# Side-chain swaps in a nanobody against an integron-associated effector binding protein

The target is an integron-associated effector binding protein domain-containing protein from Bacillota.

Target sequence: MYKTIPGGKYAVFTHTGSLKSLPLTYQYIWGTWSLTTQEKLDGREDFELYDERFLGFYHPDSQTDIYIPVQ

Starting nanobody, numbered sequentially: QLQLVESGGGLVQAGGSLRLSCTASGRVFMLGWFRQGPGKEREFVASIVMLDGTTYYADSVKGRFTISRDNAKNTLYLQMNSLKSEDTAVYYCAKLNLIRRSGRLYPNEILAVWGKGTRVTVSS

Predicted starting complex, target first:
Amino acid sequence: MYKTIPGGKYAVFTHTGSLKSLPLTYQYIWGTWSLTTQEKLDGREDFELYDERFLGFYHPDSQTDIYIPVQ
Amino acid sequence: QLQLVESGGGLVQAGGSLRLSCTASGRVFMLGWFRQGPGKEREFVASIVMLDGTTYYADSVKGRFTISRDNAKNTLYLQMNSLKSEDTAVYYCAKLNLIRRSGRLYPNEILAVWGKGTRVTVSS
């Protein structure tokens, strides 16, 4: 999924579940997606977004978004 | 659709105190206050994570302003003490998100919802 917000364009990846498993989502992003994507990465910093879907560090239904800047 | 209703603005003498309130119509992760003074850009004042009570303050208000929440009433408060003329502004309640970047957490207005604002005037 892609979103455009103030400060440019981002690829957005939703992590579902405990943050203990967050490294698996990052392994997909940098181990698979980044190697196969047509998107051009830029020098802007990636970040995690926490909103109302975040239900606590360990909650199995909690959701956290990872924003990867793209051109 | 989420609605944010501010109250508590008014005229107060320098050195005085004022308490702002903001009631949200639904569940929110983080609420906060921004302000916009005459001829200035809107600036962050304070925010609180509703779930755990973690607070964030702008340096210009630390020690003078205290943010708090009442989860039963879905309400945000800003206690403003030792008011200065520089605090004169329209104060906006906002739904905020929290971002983690470079190992640090920051309040952020991505997809923010804004209240209509409440005016605070500090006279000398």
């Amino acid at each position: 999924m892609y979103k455009t917000i103030p400060g440019g364009k981002y690829a957005v990846f939703t992590h579902t579940g405990s943050l203990k498993s967050l490294p698996l989502t990052y392994q997909y992003i940098w181990g698979t997606w980044s190697l196969t994507t047509q998107e051009k990465l830029d020098g802007r910093e990636d970040f995690e977004l926490y909103d109302e879907r975040f239900l606590g560090f360990y909650h199995p239904d909690s959701q956290t978004d990872i924003y990867i800047p793209v051109q | 659709q989420l609605q944010l209703v501010e109250s508590g603005g008014g005229l107060v003498q320098a050195g005085g105190s004022l308490r702002l309130s903001c009631t949200a119509s639904g569940r929110v992760f983080m609420l906060g206050w921004f302000r916009q003074g005459p001829g200035k850009e809107r600036e962050f004042v304070a925010s609180i994570v509703m779930l755990d009570g973690t607070t964030y303050y702008a340096d210009s208000v630390k020690g003078r302003f205290t943010i708090s929440r009442d989860n039963a009433k879905n309400t945000l408060y800003l206690q403003m003490n030792s008011l200065k003329s520089e605090d004169t502004a329209v104060y906006y309640c906002a739904k905020l998100n929290l971002i983690r970047r470079s190992g640090r957490l920051y309040p952020n207005e991505i997809l923010a919802v804004w209240g209509k604002g409440t005016r605070v005037t500090v006279s000398s």

Nothing here is measured: the structures are predictions, and each outcome comes from comparing how the modelled interfaces score.

## Step 1: Asn97 to Leu, Ser102 to Tyr

Leucine in place of Asn97 and tyrosine in place of Ser102, both in the nanobody's CDR3 loop, are predicted to diminish binding. Asn97 rests against the target's Leu49 and Asp51, while Ser102 grazes its Glu45. The variant cannot be placed reliably, so contacts cannot tell us which swap matters. The starting design remains the baseline.

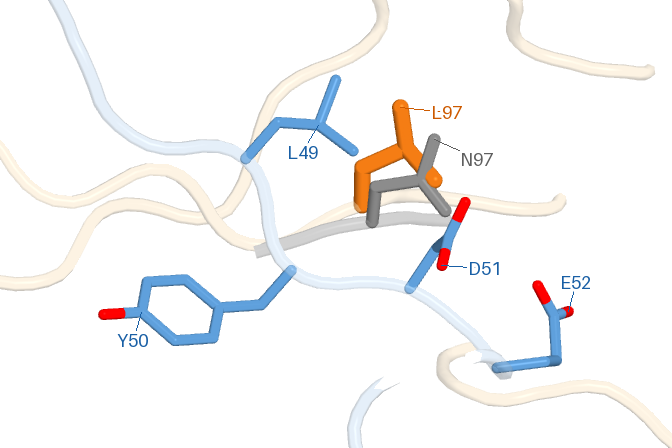
Leucine in place of Asn97 near target Leu49 and Asp51, with the old side chain gray, the new one orange and target residues blue. In every panel, a dashed line is a polar contact in that particular model; the text follows the consensus of the predictions, so the two can differ.

## Step 2: Arg27 to Ser, Phe29 to Arg

With serine in place of Arg27 and arginine in place of Phe29, both in CDR1, predicted binding is essentially unchanged. Ser27 loses the hydrogen bond to the backbone of target Glu52. Arg29 keeps phenylalanine's contacts with that glutamate but leaves the neighbouring Tyr50 and Asp51. The binder's Leu105 now meets Tyr50, perhaps compensating. Neither swap is kept.

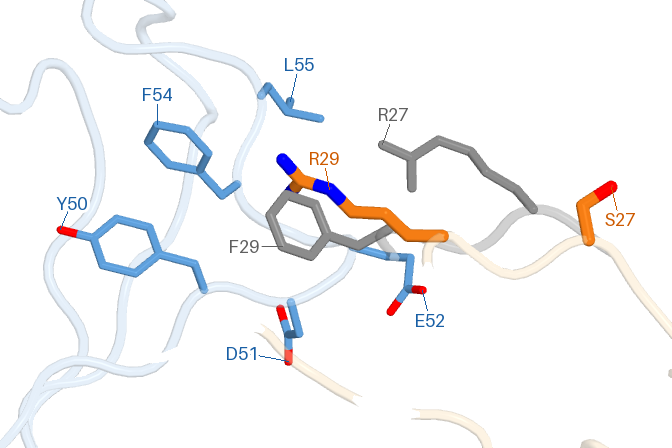
Arginine in place of Phe29 and serine in place of Arg27, beside target Tyr50, Asp51 and Glu52.

## Step 3: Phe29 to Asp

Aspartate in place of Phe29 is far inferior by the score and is dropped. The ring lies against target Tyr50, Asp51 and Glu52, whereas the variant finds no dependable pose. A carboxylate beside those acidic residues probably brings charge repulsion.

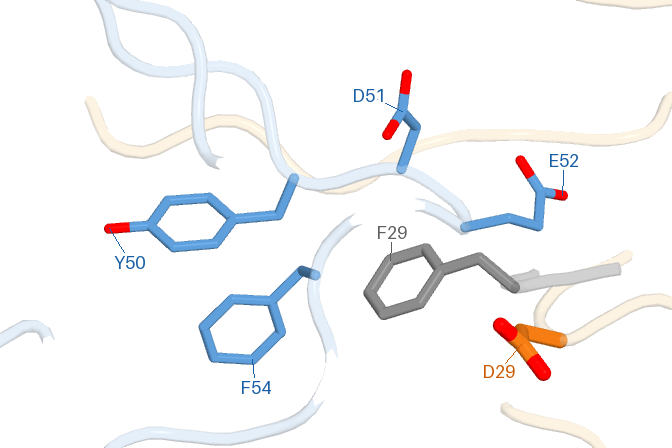
Aspartate in place of Phe29, with target Tyr50, Asp51 and Glu52.

## Step 4: Phe29 to Leu

Leucine in place of Phe29 is predicted to boost binding and enters the baseline. It still touches target Tyr50 and Asp51 but gives up Glu52, and the binder's Arg27 gains a hydrogen bond to the backbone of target Phe54. A smaller hydrophobic side chain may let CDR1 settle more comfortably.

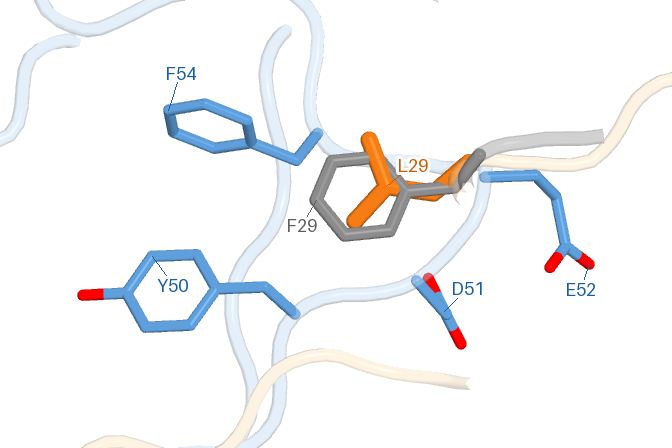
Leucine in place of Phe29, with target Tyr50, Asp51, Glu52 and Phe54.

## Step 5: Leu29 to Phe, Arg101 to Ile

Phenylalanine in place of Leu29 and isoleucine in place of Arg101 leave predicted binding about level, so the baseline stands. Phe29 recovers its earlier contacts. In CDR3, Ile101 loses arginine's salt bridge to target Glu45 but lies against the target's Lys3, Glu45 and Phe47.

The pose also shifts, bringing framework residues Phe34 and Phe44 onto target Tyr2 and breaking the hydrogen bonds from Arg27 to target Phe54 and from Ser102 to target Glu45. Since Phe29 alone scores below leucine, Ile101 may be making up the difference.

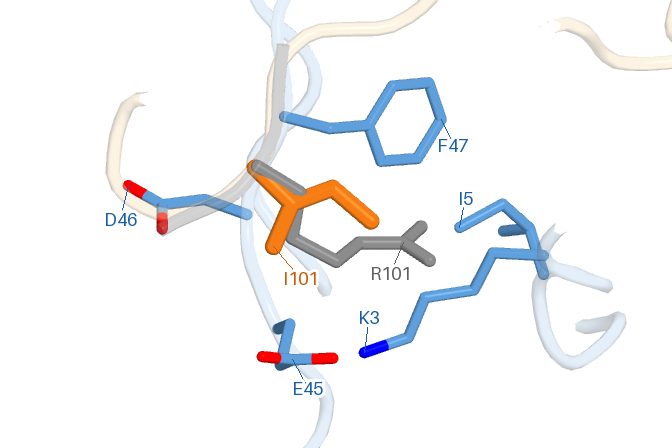
Isoleucine in place of Arg101, near target Lys3, Glu45 and Phe47.

## Step 6: Leu29 to Phe, Arg100 to Lys

Predicted binding is sharply reduced by phenylalanine in place of Leu29 together with lysine in place of Arg100, and both are discarded. Phe29 again reaches target Glu52, and Arg27 lets go of target Phe54. In CDR3, Lys100 retains the backbone pairing and packing with target Glu48 but loses the salt bridge. The drop exceeds that expected from Phe29 alone, suggesting that arginine's reach and forked tip matter as well as its charge.

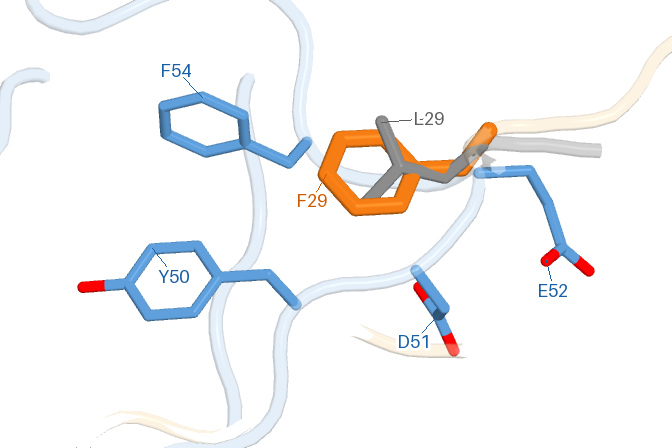
Phenylalanine in place of Leu29, beside target Tyr50, Asp51 and Glu52.

## Step 7: Lys95 to Ser, Ile99 to Leu

Serine in place of Lys95 with leucine in place of Ile99 is greatly inferior by the score and is set aside. Lys95, at the base of CDR3, forms a salt bridge with target Glu52, and Ile99 sits on target Phe47 and Leu49. The variant has no trustworthy placement. The lost charge, the altered branching or both could be responsible.

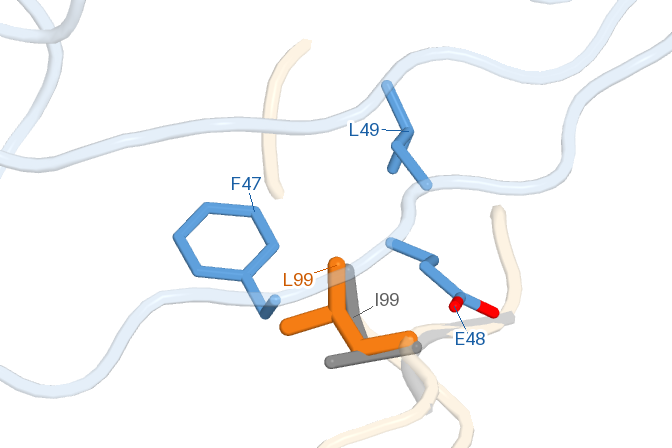
Leucine in place of Ile99, with target Phe47, Glu48 and Leu49.

## Step 8: Leu105 to Phe, Leu111 to Asn

With phenylalanine in place of Leu105 and asparagine in place of Leu111, predicted binding is improved, and both CDR3 swaps join the baseline. Phe105 meets target Tyr50 as leucine does, possibly offering that ring a broader surface. Leu111 only brushes target Lys3 and Tyr67, and Asn111 makes no lasting contact. Meanwhile, Asn97 leaves target Leu49 and Ile110 leaves target Ile5. The contacts do not clearly explain the gain or assign it to either swap.

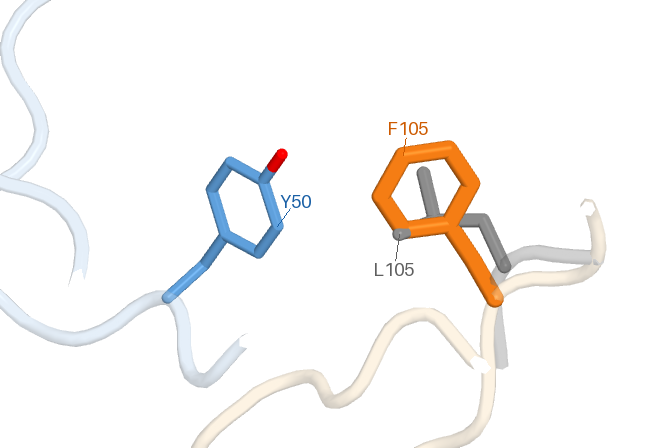
Phenylalanine in place of Leu105, beside target Tyr50.

## Step 9: Leu51 to Thr, Asn108 to Lys

Threonine in place of Leu51 in CDR2 and lysine in place of Asn108 in CDR3 are predicted to diminish binding severely, and neither is retained. Leu51 skims the target loop from Phe54 to Gly56, and Asn108 hydrogen-bonds to the backbone of target Lys3. Neither replacement holds a steady contact. Arg27 also loses target Phe54, although the packing lost in step 8 returns. Lysine may be unwelcome near the target's own Lys3, but the swaps cannot be separated.

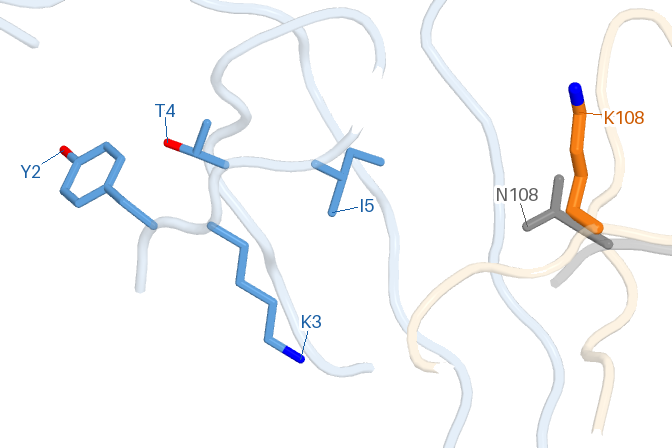
Lysine in place of Asn108, near target Tyr2, Lys3, Thr4 and Ile5.

## Step 10: Arg27 to Lys

Lysine in place of Arg27 is roughly equal by the score, so arginine stays. The hydrogen bonds to the backbone of target Glu52 and Phe54 give way to glancing contact with its Glu52 and Leu55. Those bonds apparently contribute little, which makes the one to Phe54 an unlikely explanation for earlier outcomes.

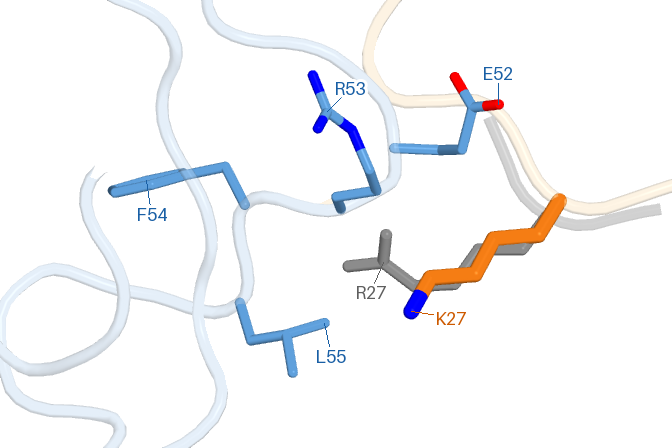
Lysine in place of Arg27, with target Glu52, Phe54 and Leu55.

## Step 11: Ile99 to Ser

Serine in place of Ile99 greatly reduces predicted binding and is rejected. In the current baseline, isoleucine nestles against target Ile5 and Phe47. With serine, no convincing complex emerges. A small polar side chain presumably cannot cover this hydrophobic patch.

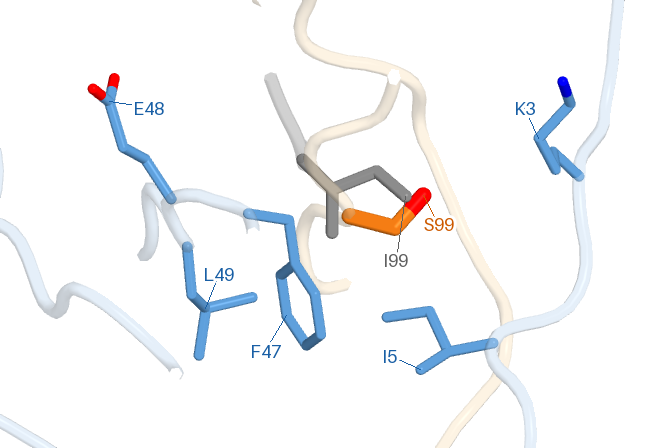
Serine in place of Ile99, overlaid on the earlier design's pose, with target Ile5, Phe47 and Leu49.

## Step 12: Asn97 to Trp, Arg100 to Ile

The variant with tryptophan in place of Asn97 and isoleucine in place of Arg100 is far inferior by the score, and the baseline holds. Asn97 touches target Asp51, while Arg100 engages target Glu48 through both backbone and side chain. The new pose is too uncertain to interpret, though crowding by tryptophan and removal of the salt bridge are both plausible causes.

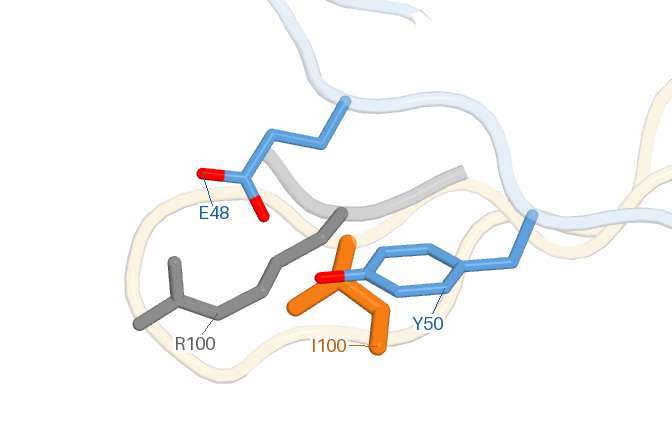
Isoleucine in place of Arg100, near target Glu48 and Tyr50.

## Step 13: Arg100 to Ile

On its own, isoleucine in place of Arg100 is predicted to diminish binding drastically, and it is not kept. Again the nanobody has no reliable placement, so this swap could account for step 12 without any help from tryptophan. Short, branched and uncharged, isoleucine cannot reproduce the salt bridge to target Glu48 and may fit poorly alongside it.

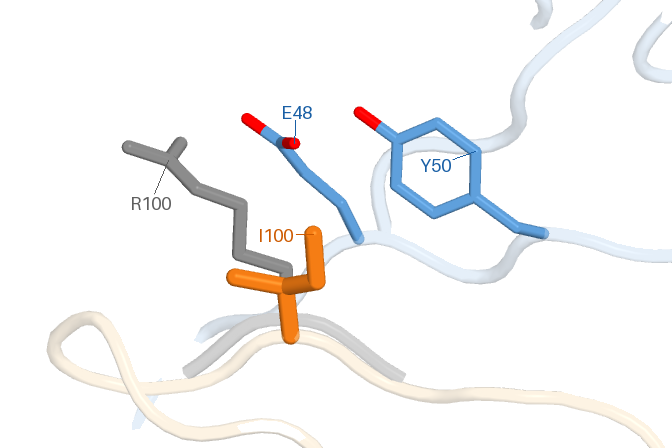
Target Glu48 and Tyr50, shown with isoleucine in place of the binder's Arg100.

## Step 14: Phe105 to Ile, Asn108 to Gln

Predicted binding is reduced with isoleucine in place of Phe105 and glutamine in place of Asn108, so neither carries forward. Ile105 loses hold of target Tyr50. Gln108 trades the hydrogen bond to target Lys3 for packing against its Thr4 and Ile5, while Asn97 and Ile110 regain target Leu49 and Ile5, respectively. The missing ring-to-ring contact is a reasonable suspect, though it is not tested alone.

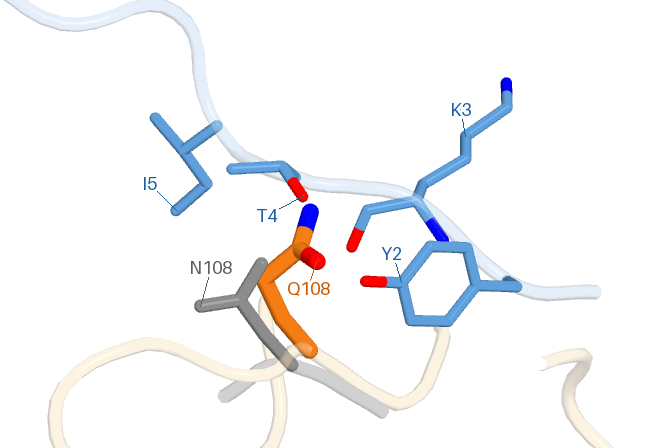
Glutamine in place of Asn108, with target Lys3, Thr4 and Ile5.

## Step 15: Pro107 to Phe

Phenylalanine in place of Pro107, in CDR3, is inferior by the score, and proline stays. Proline leans on target Tyr2. Phenylalanine keeps that contact, extends to target Met1 and pairs its backbone with those of Met1 and Lys3. Elsewhere, Phe105 loses target Tyr50 as Leu98 gains packing there, and Asn97 leaves target Asp51. Proline's rigidity may hold the loop in a shape worth more than the added bonds.

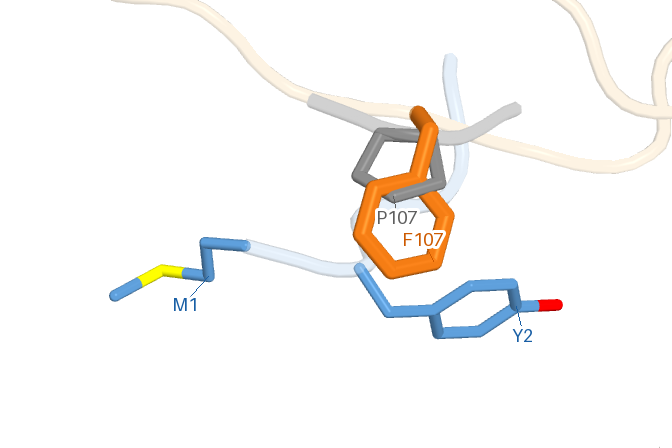
Phenylalanine in place of Pro107, beside target Met1 and Tyr2.

## Step 16: Arg100 to Met, Glu109 to Phe

Methionine in place of Arg100 and phenylalanine in place of Glu109 are predicted to diminish binding and are left out. Met100 preserves the backbone bond and packing with target Glu48, without the salt bridge. Further along CDR3, Phe109 loses glutamate's hydrogen bond to target Tyr2 but rests on that residue and Thr4, and Pro107 gains a backbone bond to target Lys3. Methionine's long, flexible chain may partly substitute for arginine, although the second swap clouds the comparison.

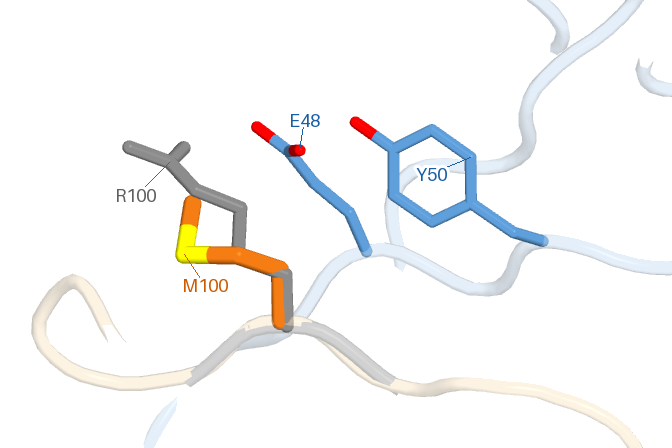
Methionine in place of Arg100, with target Glu48 and Tyr50.

## Step 17: Arg27 to Tyr, Arg100 to Gly

With tyrosine in place of Arg27 and glycine in place of Arg100, predicted binding is steeply reduced, and the baseline is retained. Tyr27 lies against target Glu52 without arginine's hydrogen bonds. Gly100 keeps only the backbone bond to target Glu48, and Ser102 loses its bond to target Glu45. New contacts from the binder's Leu29, Asn97 and Leu98 do not compensate. Given the tolerance already seen at position 27, glycine is the likelier cause.

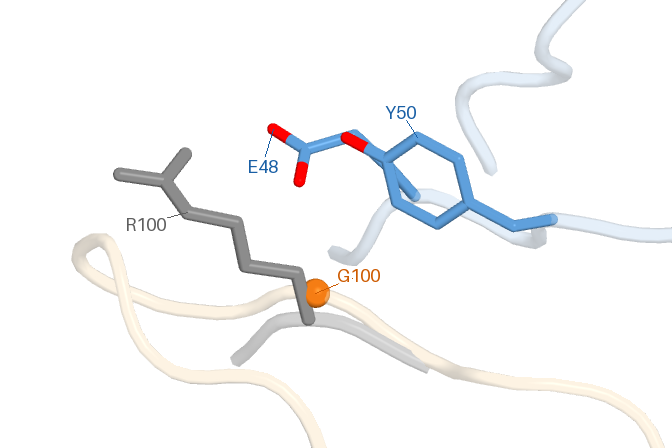
Glycine in place of Arg100, near target Glu48 and Tyr50.

## Step 18: Arg101 to Trp, Asn108 to Thr

Tryptophan in place of Arg101 and threonine in place of Asn108 are predicted to boost binding, and both are adopted. Trp101 keeps the packing against target Glu45 and Phe47. It gives up the salt bridge to Glu45 but also removes a positive charge close to target Lys3. Thr108 loses asparagine's bond to Lys3 and merely grazes target Leu49. A neutral, hydrophobic residue may suit position 101, as step 5 also suggests, but neither swap is isolated.

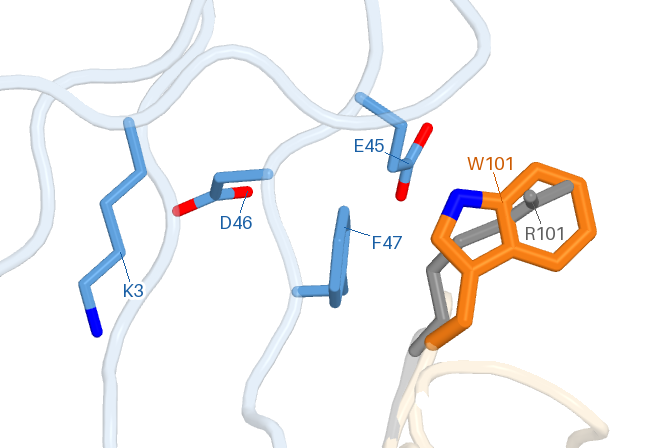
Tryptophan in place of Arg101, with target Lys3, Glu45 and Phe47.

## The resulting design

The design from step 18 is the best overall and is far superior to the start by the score, with a confidently predicted interface. It carries Leu29, Trp101, Phe105, Thr108 and Asn111.

Final sequence: QLQLVESGGGLVQAGGSLRLSCTASGRVLMLGWFRQGPGKEREFVASIVMLDGTTYYADSVKGRFTISRDNAKNTLYLQMNSLKSEDTAVYYCAKLNLIRWSGRFYPTEINAVWGKGTRVTVSS

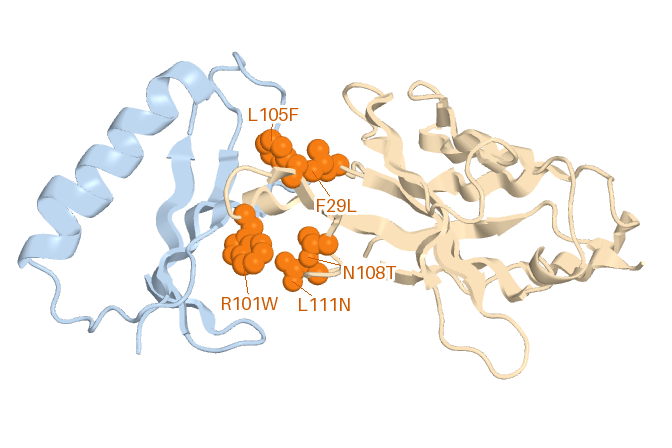
The whole final complex, with the target pale blue, the binder pale orange and side chains that differ from the start as orange spheres.

## What this target wants from a binder

The predictions favor a CDR3 that runs along the target strand from Phe47 to Tyr50, with the backbones of binder Leu98 and Arg100 bonded to target Tyr50 and Glu48, respectively. The clearest side-chain preferences lie here: hydrophobic isoleucine at 99 over target Phe47, and arginine at 100 for the salt bridge to Glu48. Every variant that replaces either scores lower, even those pairing a conservative leucine or lysine with another swap.

Around this core, the models prefer leucine at binder position 29, against target Tyr50 and Asp51. On the weaker evidence of paired swaps, they also favor an uncharged, hydrophobic residue at 101 and an aromatic ring at 105, along with keeping Lys95 opposite target Glu52 and Asn97 beside target Asp51. Binder position 27 is more forgiving.

The predictions argue against aspartate at 29, a small polar residue at 99, any loss of Arg100 and phenylalanine in place of Pro107. They also give little reason to pursue polar bonds for their own sake: the salt bridge from position 101 appears expendable, while the one next door at 100 is present in every design that matches or improves on its baseline.